Substitutions in a nanobody against an Acetobacterium replicative helicase loader/inhibitor

The starting design is a nanobody (VHH) that sits against a helical surface of the replicative helicase loader/inhibitor from Acetobacterium.

Target sequence, possibly a single domain: MTKVETTKLLGIIGAMYQSYQVTDEKINIWHLLIKDISFPHAQQALVECLKTSKFPPVAAEIIERAGVIRLIESRMEGSLLDCTGNSIAIKEDERSIYKD

Starting design: QVQLQESGGGLVQPGGSLRLSCAASGSISSINPMGWYRQAPGKQREPVAISLLGGSARYAEPVKGRFTISRDNAQNKVYLQMNSLKPEDTAVYYCWLYGSRNREESWGQGTQVTVSS

Modelled complex:
């Protein structure tokens, strides 16, 4: 995602939590951590956090949930991705794809 | 450390319906996606429907509009409502759960669904 998209994501958090400050320094740090995540996946991850927690999410929670959303979409499209988004092959007699 | 137990499989006529249930033992709140895979004889295990904790779902193309996944976090259960069943839906259906923190997959023992005249 772009830095503008990172700013939008943090703006949503700031709108939901009255004491949450969105500073330029926070935008820069978050962008460094999430730049390789698509905005649609990060936005869906944020919505899931907001539905399940009282507290503003940290970047690690967005990264984890966005990675899972990407994995599930890849599996439904007939491709399997690892947690970094790279394609992997499934062995027919294997019960877990993470062994490879 | 999650154990999964499926139920609700059986024999049904084409066009009929079944509801599969999966009960999880352990902490379901630390567990992100739950869902269903299926495996027909001589074929690869394939995803059917996956529910995210926030209530959104993803469906494989052959089942869209016919199958509905739902979750009951208070009872640690996930359900698959299967409508308008076809002979092609005949398979062993496996409950699946992904532990996103430890990247571990958990599988049930499977329940047989047979769609036959």
């Amino acid at each position: 995602m772009t830095k503008v998209e990172t700013t939008k994501l943090l703006g949503i958090i700031g709108a939901m939590y009255q004491s949450y400050q969105v500073t330029d320094e926070k935008i820069n740090i978050w962008h460094l951590l999430i730049k390789d995540i698509s905005f649609p996946h990060a936005q869906q991850a944020l919505v899931e956090c907001l539905k399940t927690s009282k507290f503003p999410p940290v970047a690690a929670e967005i990264i984890e949930r966005a990675g899972v959303i990407r994995l599930i979409e890849s599996r439904m499209e007939g491709s399997l991705l690892d947690c970094t988004g790279n394609s992997i092959a499934i062995k027919e007699d294997e019960r877990s794809i993470y062994k490879d | 450390q999650v154990q999964l137990q499926e139920s609700g499989g059986g024999l049904v006529q084409p066009g009929g319906s079944l509801r599969l249930s999966c009960a999880a033992s352990g902490s379901i709140s630390s567990i992100n996606p739950m869902g269903w895979y299926r495996q027909a004889p001589g074929k690869q295990r394939e995803p059917v429907a996956i529910s995210l904790l926030g209530g959104s779902a993803r469906y494989a193309e052959p089942v869209k509009g016919r199958f509905t996944i739902s979750r009951d976090n208070a009872q640690n259960k996930v359900y698959l409502q299967m409508n308008s069943l076809k002979p092609e839906d005949t398979a062993v259906y496996y409950c699946w759960l992904y532990g996103s923190r430890n990247r571990e997959e958990s599988w049930g023992q499977g329940t047989q669904v047979t769609v036959s005249s």

All structures and binding effects here are computed, not measured, and may be mistaken. Numbering runs sequentially along each chain and follows no antibody scheme.

The binder covers a nonpolar patch of the target. In CDR1, Pro33 rests on target Val68 and Ile72, while framework Pro47 meets Met76. In CDR2, Ile50 and Arg58 lie against target Ile72 and Met76, and Leu52 against Glu48 and Ile72. Arg58 also hydrogen-bonds to target Gln44 and forms a salt bridge with Glu73. In CDR3, Tyr98 touches target Leu71, and Glu105 pairs with Arg75.

Mutant 1. Y59I/E105S replaces binder Tyr59, which grazes target Met76, and Glu105, the partner of target Arg75. With these in place, predicted binding is much weaker than for the starting design, which remains the running best. No reliable pose emerges. Losing the salt bridge is a plausible cause, though Ile59 may contribute.

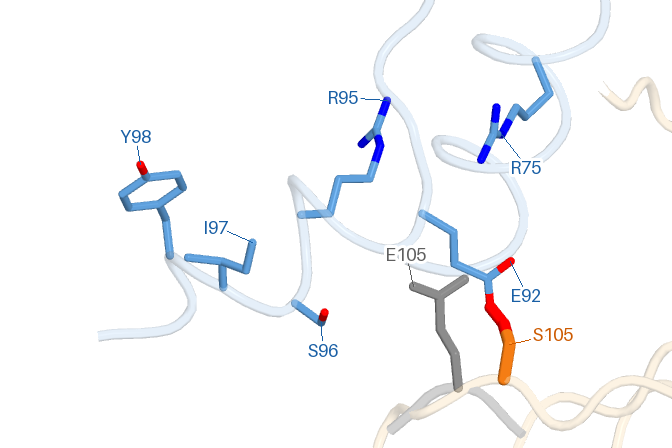
E105S near target Arg75, Glu92 and Arg95, with the old side chain gray, the new one orange and target residues blue. Only one of the repeated predictions is pictured each time, with dashes for its possible hydrogen bonds; the description keeps to bonds found in a majority of the models.

Mutant 2. G54S/R58K/R103N alters Gly54, which skims target Glu48 and Lys51, Arg58, paired with target Glu73, and Arg103, which has no lasting contact. The mutant is predicted to be affinity-enhancing and becomes the running best. Ser54 hydrogen-bonds to Glu48 through backbone and side chain and rests on Lys51. Lys58 keeps the salt bridge and nonpolar contacts, without the bond to target Gln44. A small hydroxyl probably suits the carboxylate, but its effect is not isolated.

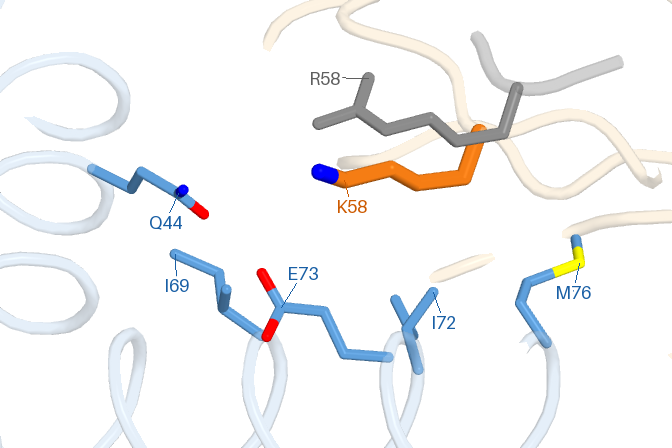
R58K with target Gln44, Ile72, Glu73 and Met76.

Mutant 3. S54E/K58Y/S100W replaces the binder's polar partners for target Glu48, Glu73 and Glu64, respectively. If these are introduced, the computed verdict is severe impairment. The binder cannot be placed with confidence. Repulsion between Glu54 and Glu48, the missing lysine charge and the bulk of tryptophan could each matter.

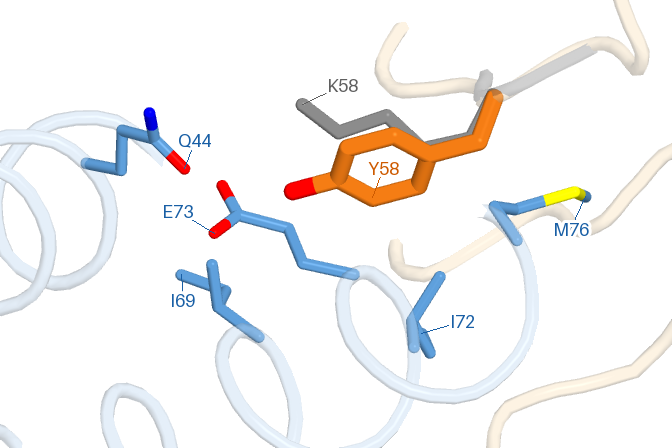
K58Y, laid onto the earlier design's pose, with target Ile72, Glu73 and Met76.

Mutant 4. S54Y/S56R exchanges CDR2 serines that hydrogen-bond to target Glu48. With this pair in place, modelled binding is weaker than for the running best. The binder adopts a different pose, with Tyr54 on target Gln43 and Arg56 touching Pro40 and pairing with Glu73. The larger side chains probably cannot fit where the serines sit.

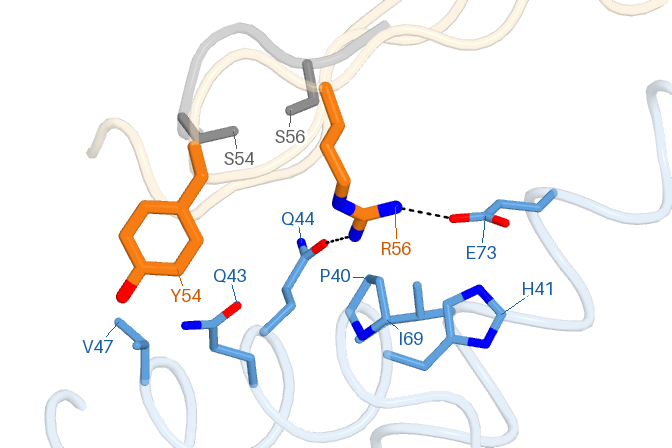
S54Y/S56R with target Pro40, Gln43 and Glu73, the old binder laid onto the new pose.

Mutant 5. S54P/Y98H changes Ser54, bonded to target Glu48, and Tyr98, which lies on target Val68 and Leu71. The prediction marks this mutant as affinity-lowering. In a shifted pose, Pro54 has no stable contact and His98 only brushes the nonpolar patch. Binder Leu52 and Ser56 leave Glu48, although Ile31 and Tyr37 gain contacts. Proline has neither a hydroxyl nor a backbone NH to donate, which may explain part of the loss.

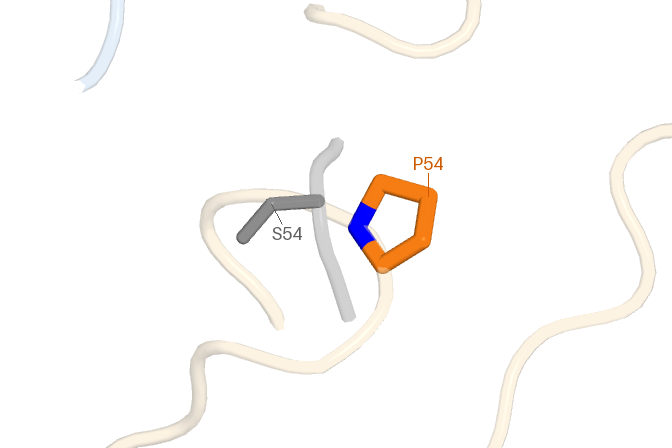
S54P, the old binder laid onto the new pose, with no target residue near enough to draw.

Mutant 6. P33A/Y98I trims Pro33, on target Val68 and Ile72, and Tyr98, on Val68 and Leu71. The computed verdict is improvement, and this becomes the running best. Ala33 makes only glancing contact, while Ile98 keeps Val68. The pose shifts, bringing binder Asn32 to target Glu64, Tyr37 to Arg75, and binder Gln44 to Leu80. Binder Ser56 and Ser100 lose their hydrogen bonds, and Leu52 leaves Ile72. The smaller side chains may let the framework settle closer.

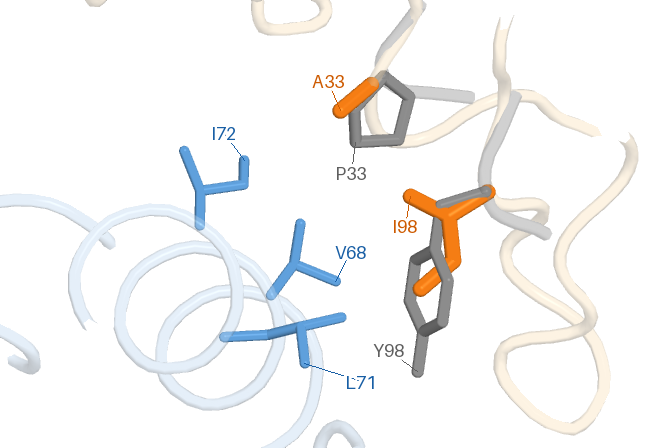
P33A/Y98I with target Val68, Leu71 and Ile72, the old binder laid onto the new pose.

Mutant 7. S54Q/R101M replaces Ser54, on target Glu48 and Lys51, and Arg101, which scarcely reaches target Glu64. With both in place, predicted binding is far weaker than for the running best. Gln54 keeps Lys51 but no longer bonds to Glu48, and Met101 stays peripheral. The pose moves, costing contacts with target Gln44, Leu80 and Cys83. Glutamine may be too long to reproduce serine's bonding geometry.

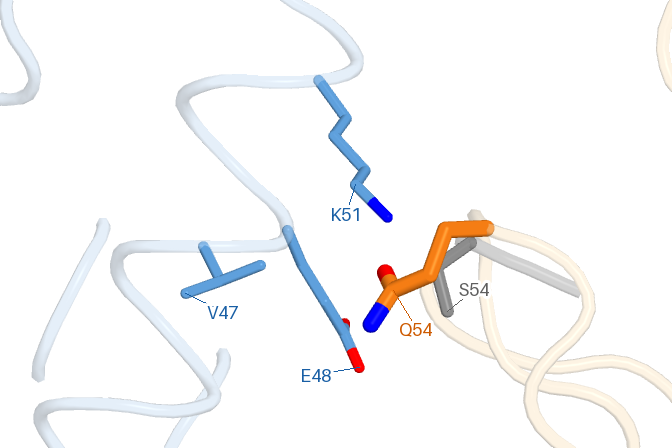
S54Q with target Val47, Glu48 and Lys51, the old binder laid onto the new pose.

Mutant 8. L53I/I98F/S100E alters Leu53, on target Thr52, Ile98, on Val68, and Ser100, at the fringe of Glu64. The mutant is modelled as affinity-lowering. In a shifted pose, Ile53 retains Thr52 and Phe98 adds target Leu71. Glu100 forms a salt bridge with target Arg65 but also sits close to Glu64, and that repulsion may outweigh the gains.

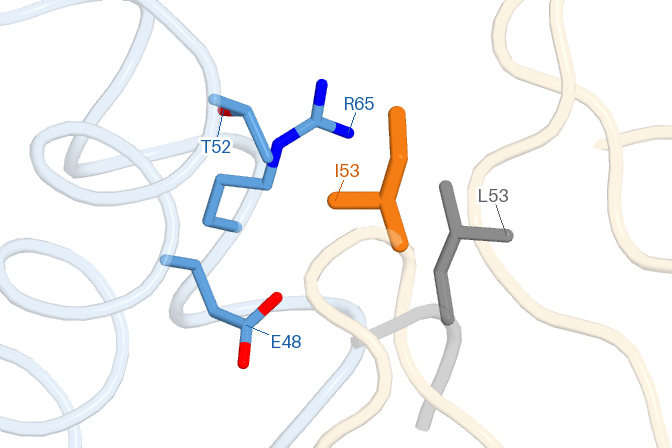
L53I with target Glu48, Thr52 and Arg65.

Mutant 9. S54R/S56N changes Ser54, bonded to target Glu48, and Ser56, which now only grazes it. If these are introduced, the predicted verdict is severe impairment. There is no dependable pose to inspect. Arginine would complement the charge of Glu48, so fit may matter more than charge here.

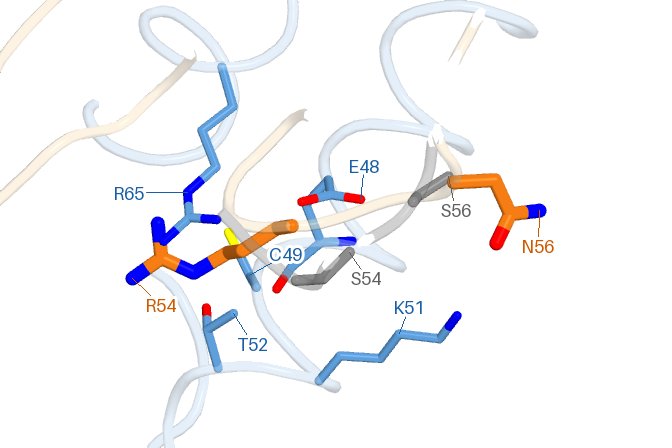
S54R/S56N, laid onto the earlier design's pose, with target Glu48, Lys51 and Thr52.

Mutant 10. L53S/S54G shrinks Leu53, on target Thr52, and Ser54, on Glu48 and Lys51. With this pair in place, computed binding is about the same as for the running best, which is kept. The pose shifts: Gly54 preserves the backbone bond to Glu48, Ser53 bonds to target Arg65, and binder Ser56 regains Glu48. These bonds may offset the missing Ser54 hydroxyl and the lost packing.

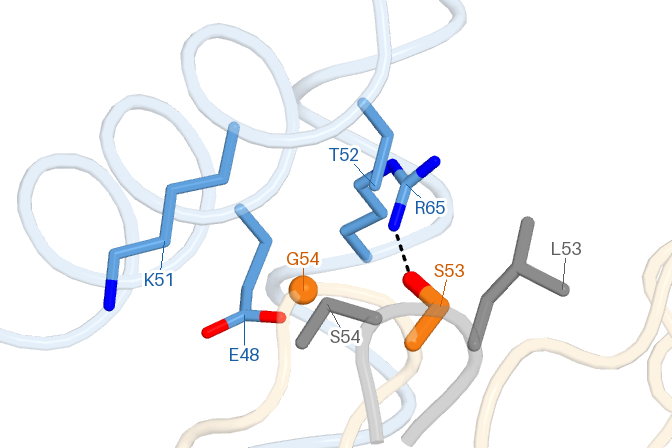
L53S/S54G with target Glu48, Lys51, Thr52 and Arg65.

Mutant 11. G99Q/N102T changes CDR3 residues that have no persistent contact with the target. The mutant is predicted to be affinity-enhancing and becomes the running best. Neither new residue engages the target. Elsewhere, binder Ser56 gains a bond to Glu48 while Asn32 loses its bond to Glu64. The contacts do not explain the gain.

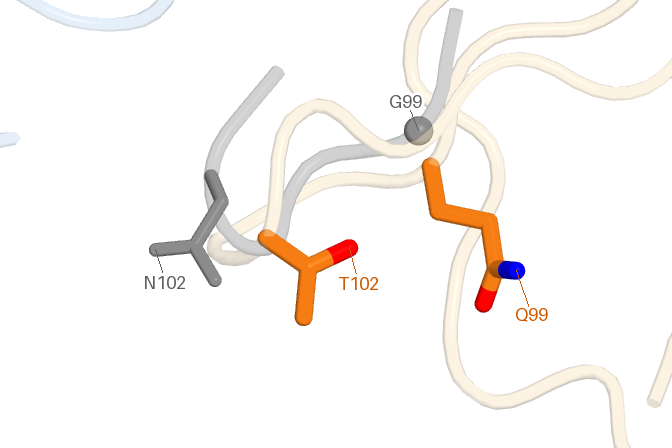
G99Q/N102T, with no target residue near enough to draw.

Mutant 12. L53S/S100A replaces Leu53, on target Thr52, and Ser100, lightly touching target Glu64. The computed verdict is essentially no change, and the running best stands. Ser53 hydrogen-bonds to target Glu48 and Arg65, binder Ser56 releases Glu48, and Ala100 remains marginal. Position 53 seems able to trade nonpolar packing for polar bonds.

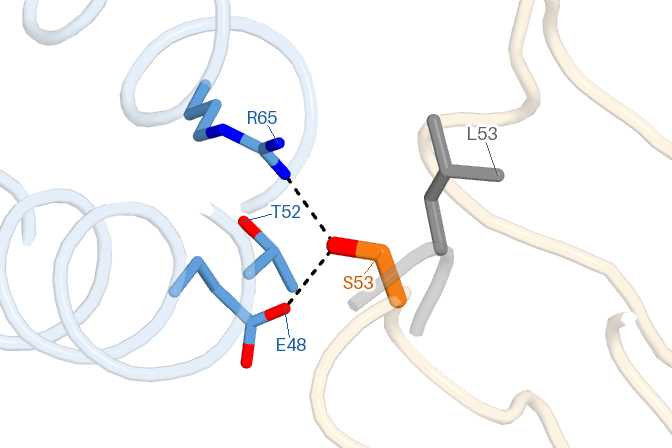
L53S with target Glu48, Thr52 and Arg65.

Mutant 13. S54G/K58Y removes the Ser54 hydroxyl from target Glu48 and the Lys58 amine from target Gln44 and Glu73. With these substitutions, predicted binding is weaker than for the running best. The pose shifts, and Gly54 holds Glu48 by its backbone alone. Tyr58 spreads over target Ile72, Glu73, Met76 and Leu80 without a salt bridge. Broader packing apparently does not repay the lost polar contacts.

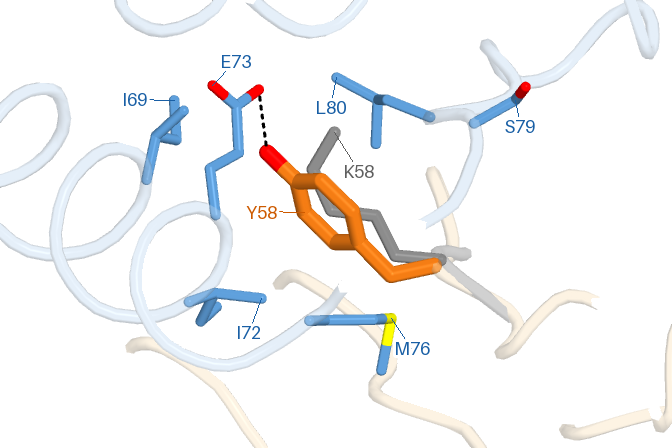
K58Y with target Ile72, Glu73, Met76 and Leu80, the old binder laid onto the new pose.

Mutant 14. L52A/S56N alters Leu52, seated on target Glu48 and Ile69, and Ser56, bonded to Glu48. The mutant is modelled as strongly affinity-lowering. Both new residues hardly reach the target. Binder Ser54 loses its backbone bond to Glu48, and Lys58 its bond to target Gln44. Leucine may brace CDR2 for these bonds, though Asn56 could also disturb them.

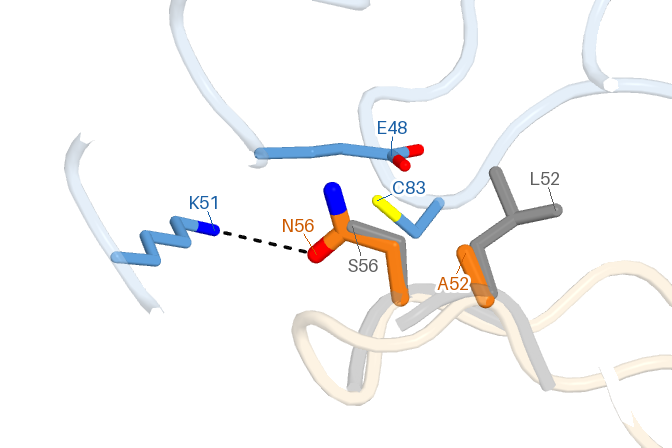
L52A/S56N with target Glu48, Lys51 and Cys83, the old binder laid onto the new pose.

Mutant 15. S54D/N103L replaces Ser54, bonded to target Glu48, and Asn103, resting on target Cys83. If these are introduced, the expected verdict is severe impairment. Leu103 keeps Cys83, while Asp54 puts a negative charge beside Glu48. Binder Leu52 and Ser56 lose Glu48, and Leu53 loses Thr52, suggesting that repulsion loosens the loop.

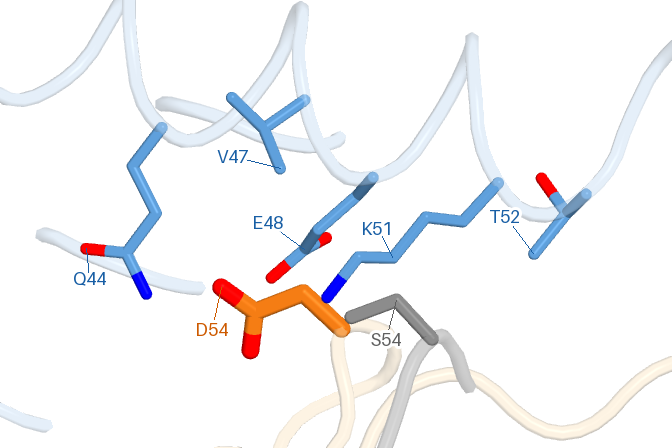
S54D with target Glu48, Lys51 and Thr52.

Mutant 16. I50L/L52I swaps isomers at Ile50, on target Ile72, and Leu52, on Glu48 and Ile69. With the swap in place, computed binding is far weaker than for the running best. Both positions keep their partners, and Leu50 adds target Met76. However, the Ser54 backbone bond and the bond from Lys58 to target Gln44 disappear. Altered branching may nudge these neighbours out of alignment.

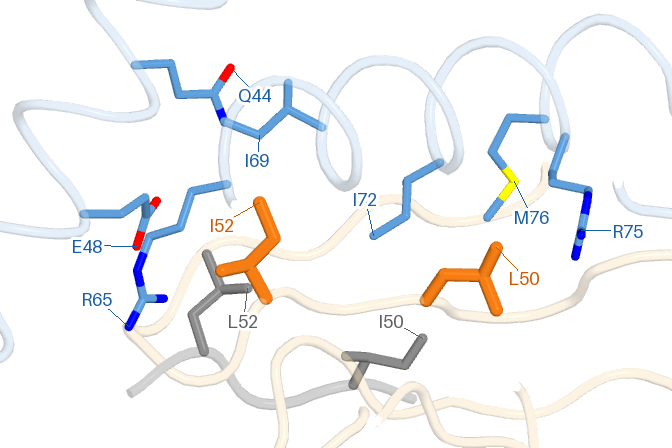
I50L/L52I with target Glu48, Ile69, Ile72 and Met76.

Mutant 17. L52I/I98V changes Leu52, on target Glu48 and Ile69, and Ile98, on Val68. The prediction marks this mutant as strongly affinity-lowering. Ile52 keeps only Glu48, and Val98 moves to target Leu71. New bonds form to target Glu64, but binder Tyr37 loses its bond to Arg75 and Ser54 its backbone bond to Glu48. That last loss accompanies every Leu52 replacement, which suggests that leucine's shape matters.

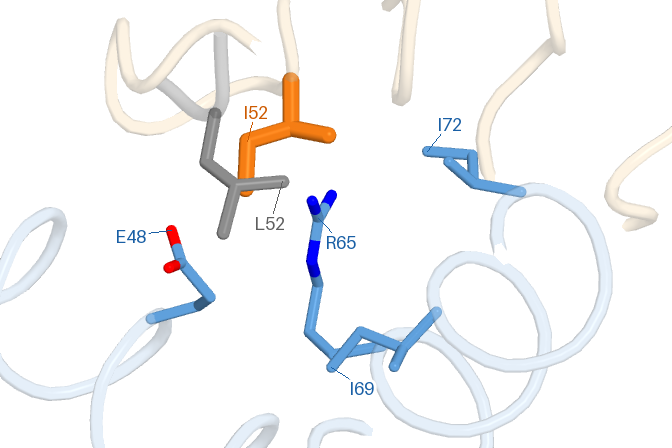
L52I with target Glu48, Arg65, Ile69 and Ile72.

The overall best is mutant 11, which carries P33A/G54S/R58K/Y98I/G99Q/N102T/R103N. It is predicted to bind far better than the starting design, with moderate confidence in the modelled interface.

Final design: QVQLQESGGGLVQPGGSLRLSCAASGSISSINAMGWYRQAPGKQREPVAISLLSGSAKYAEPVKGRFTISRDNAQNKVYLQMNSLKPEDTAVYYCWLIQSRTNEESWGQGTQVTVSS

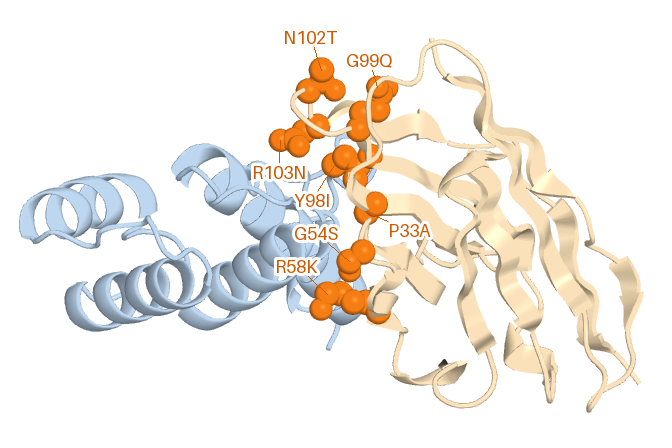
The final complex, with the target pale blue, the binder pale orange and side chains that differ from the start as orange spheres.

The predictions favor a binder that covers the target's nonpolar helical patch and meets the charges around it. Because substitutions always come in groups, preferences at single positions are inferences. CDR2 carries much of the interface, with Ile50 on target Ile72, leucine at 52 against Glu48 and Ile69, and small hydrogen-bond donors at 54 and 56 for Glu48. Position 58 suits a long, positive side chain that crosses target Ile72 and Met76 to reach Glu73, while 53 accepts leucine or serine. Beyond CDR2, the favored design sets Ile98 on target Val68, Pro47 on Met76, and Tyr37 and Glu105 against Arg75.

The predictions argue against large residues, acids or proline at binder position 54, alanine or isoleucine at 52, and larger side chains at 56. They also disfavor designs that put an acid beside target Glu64 or give up the salt bridge to target Glu73 or Arg75.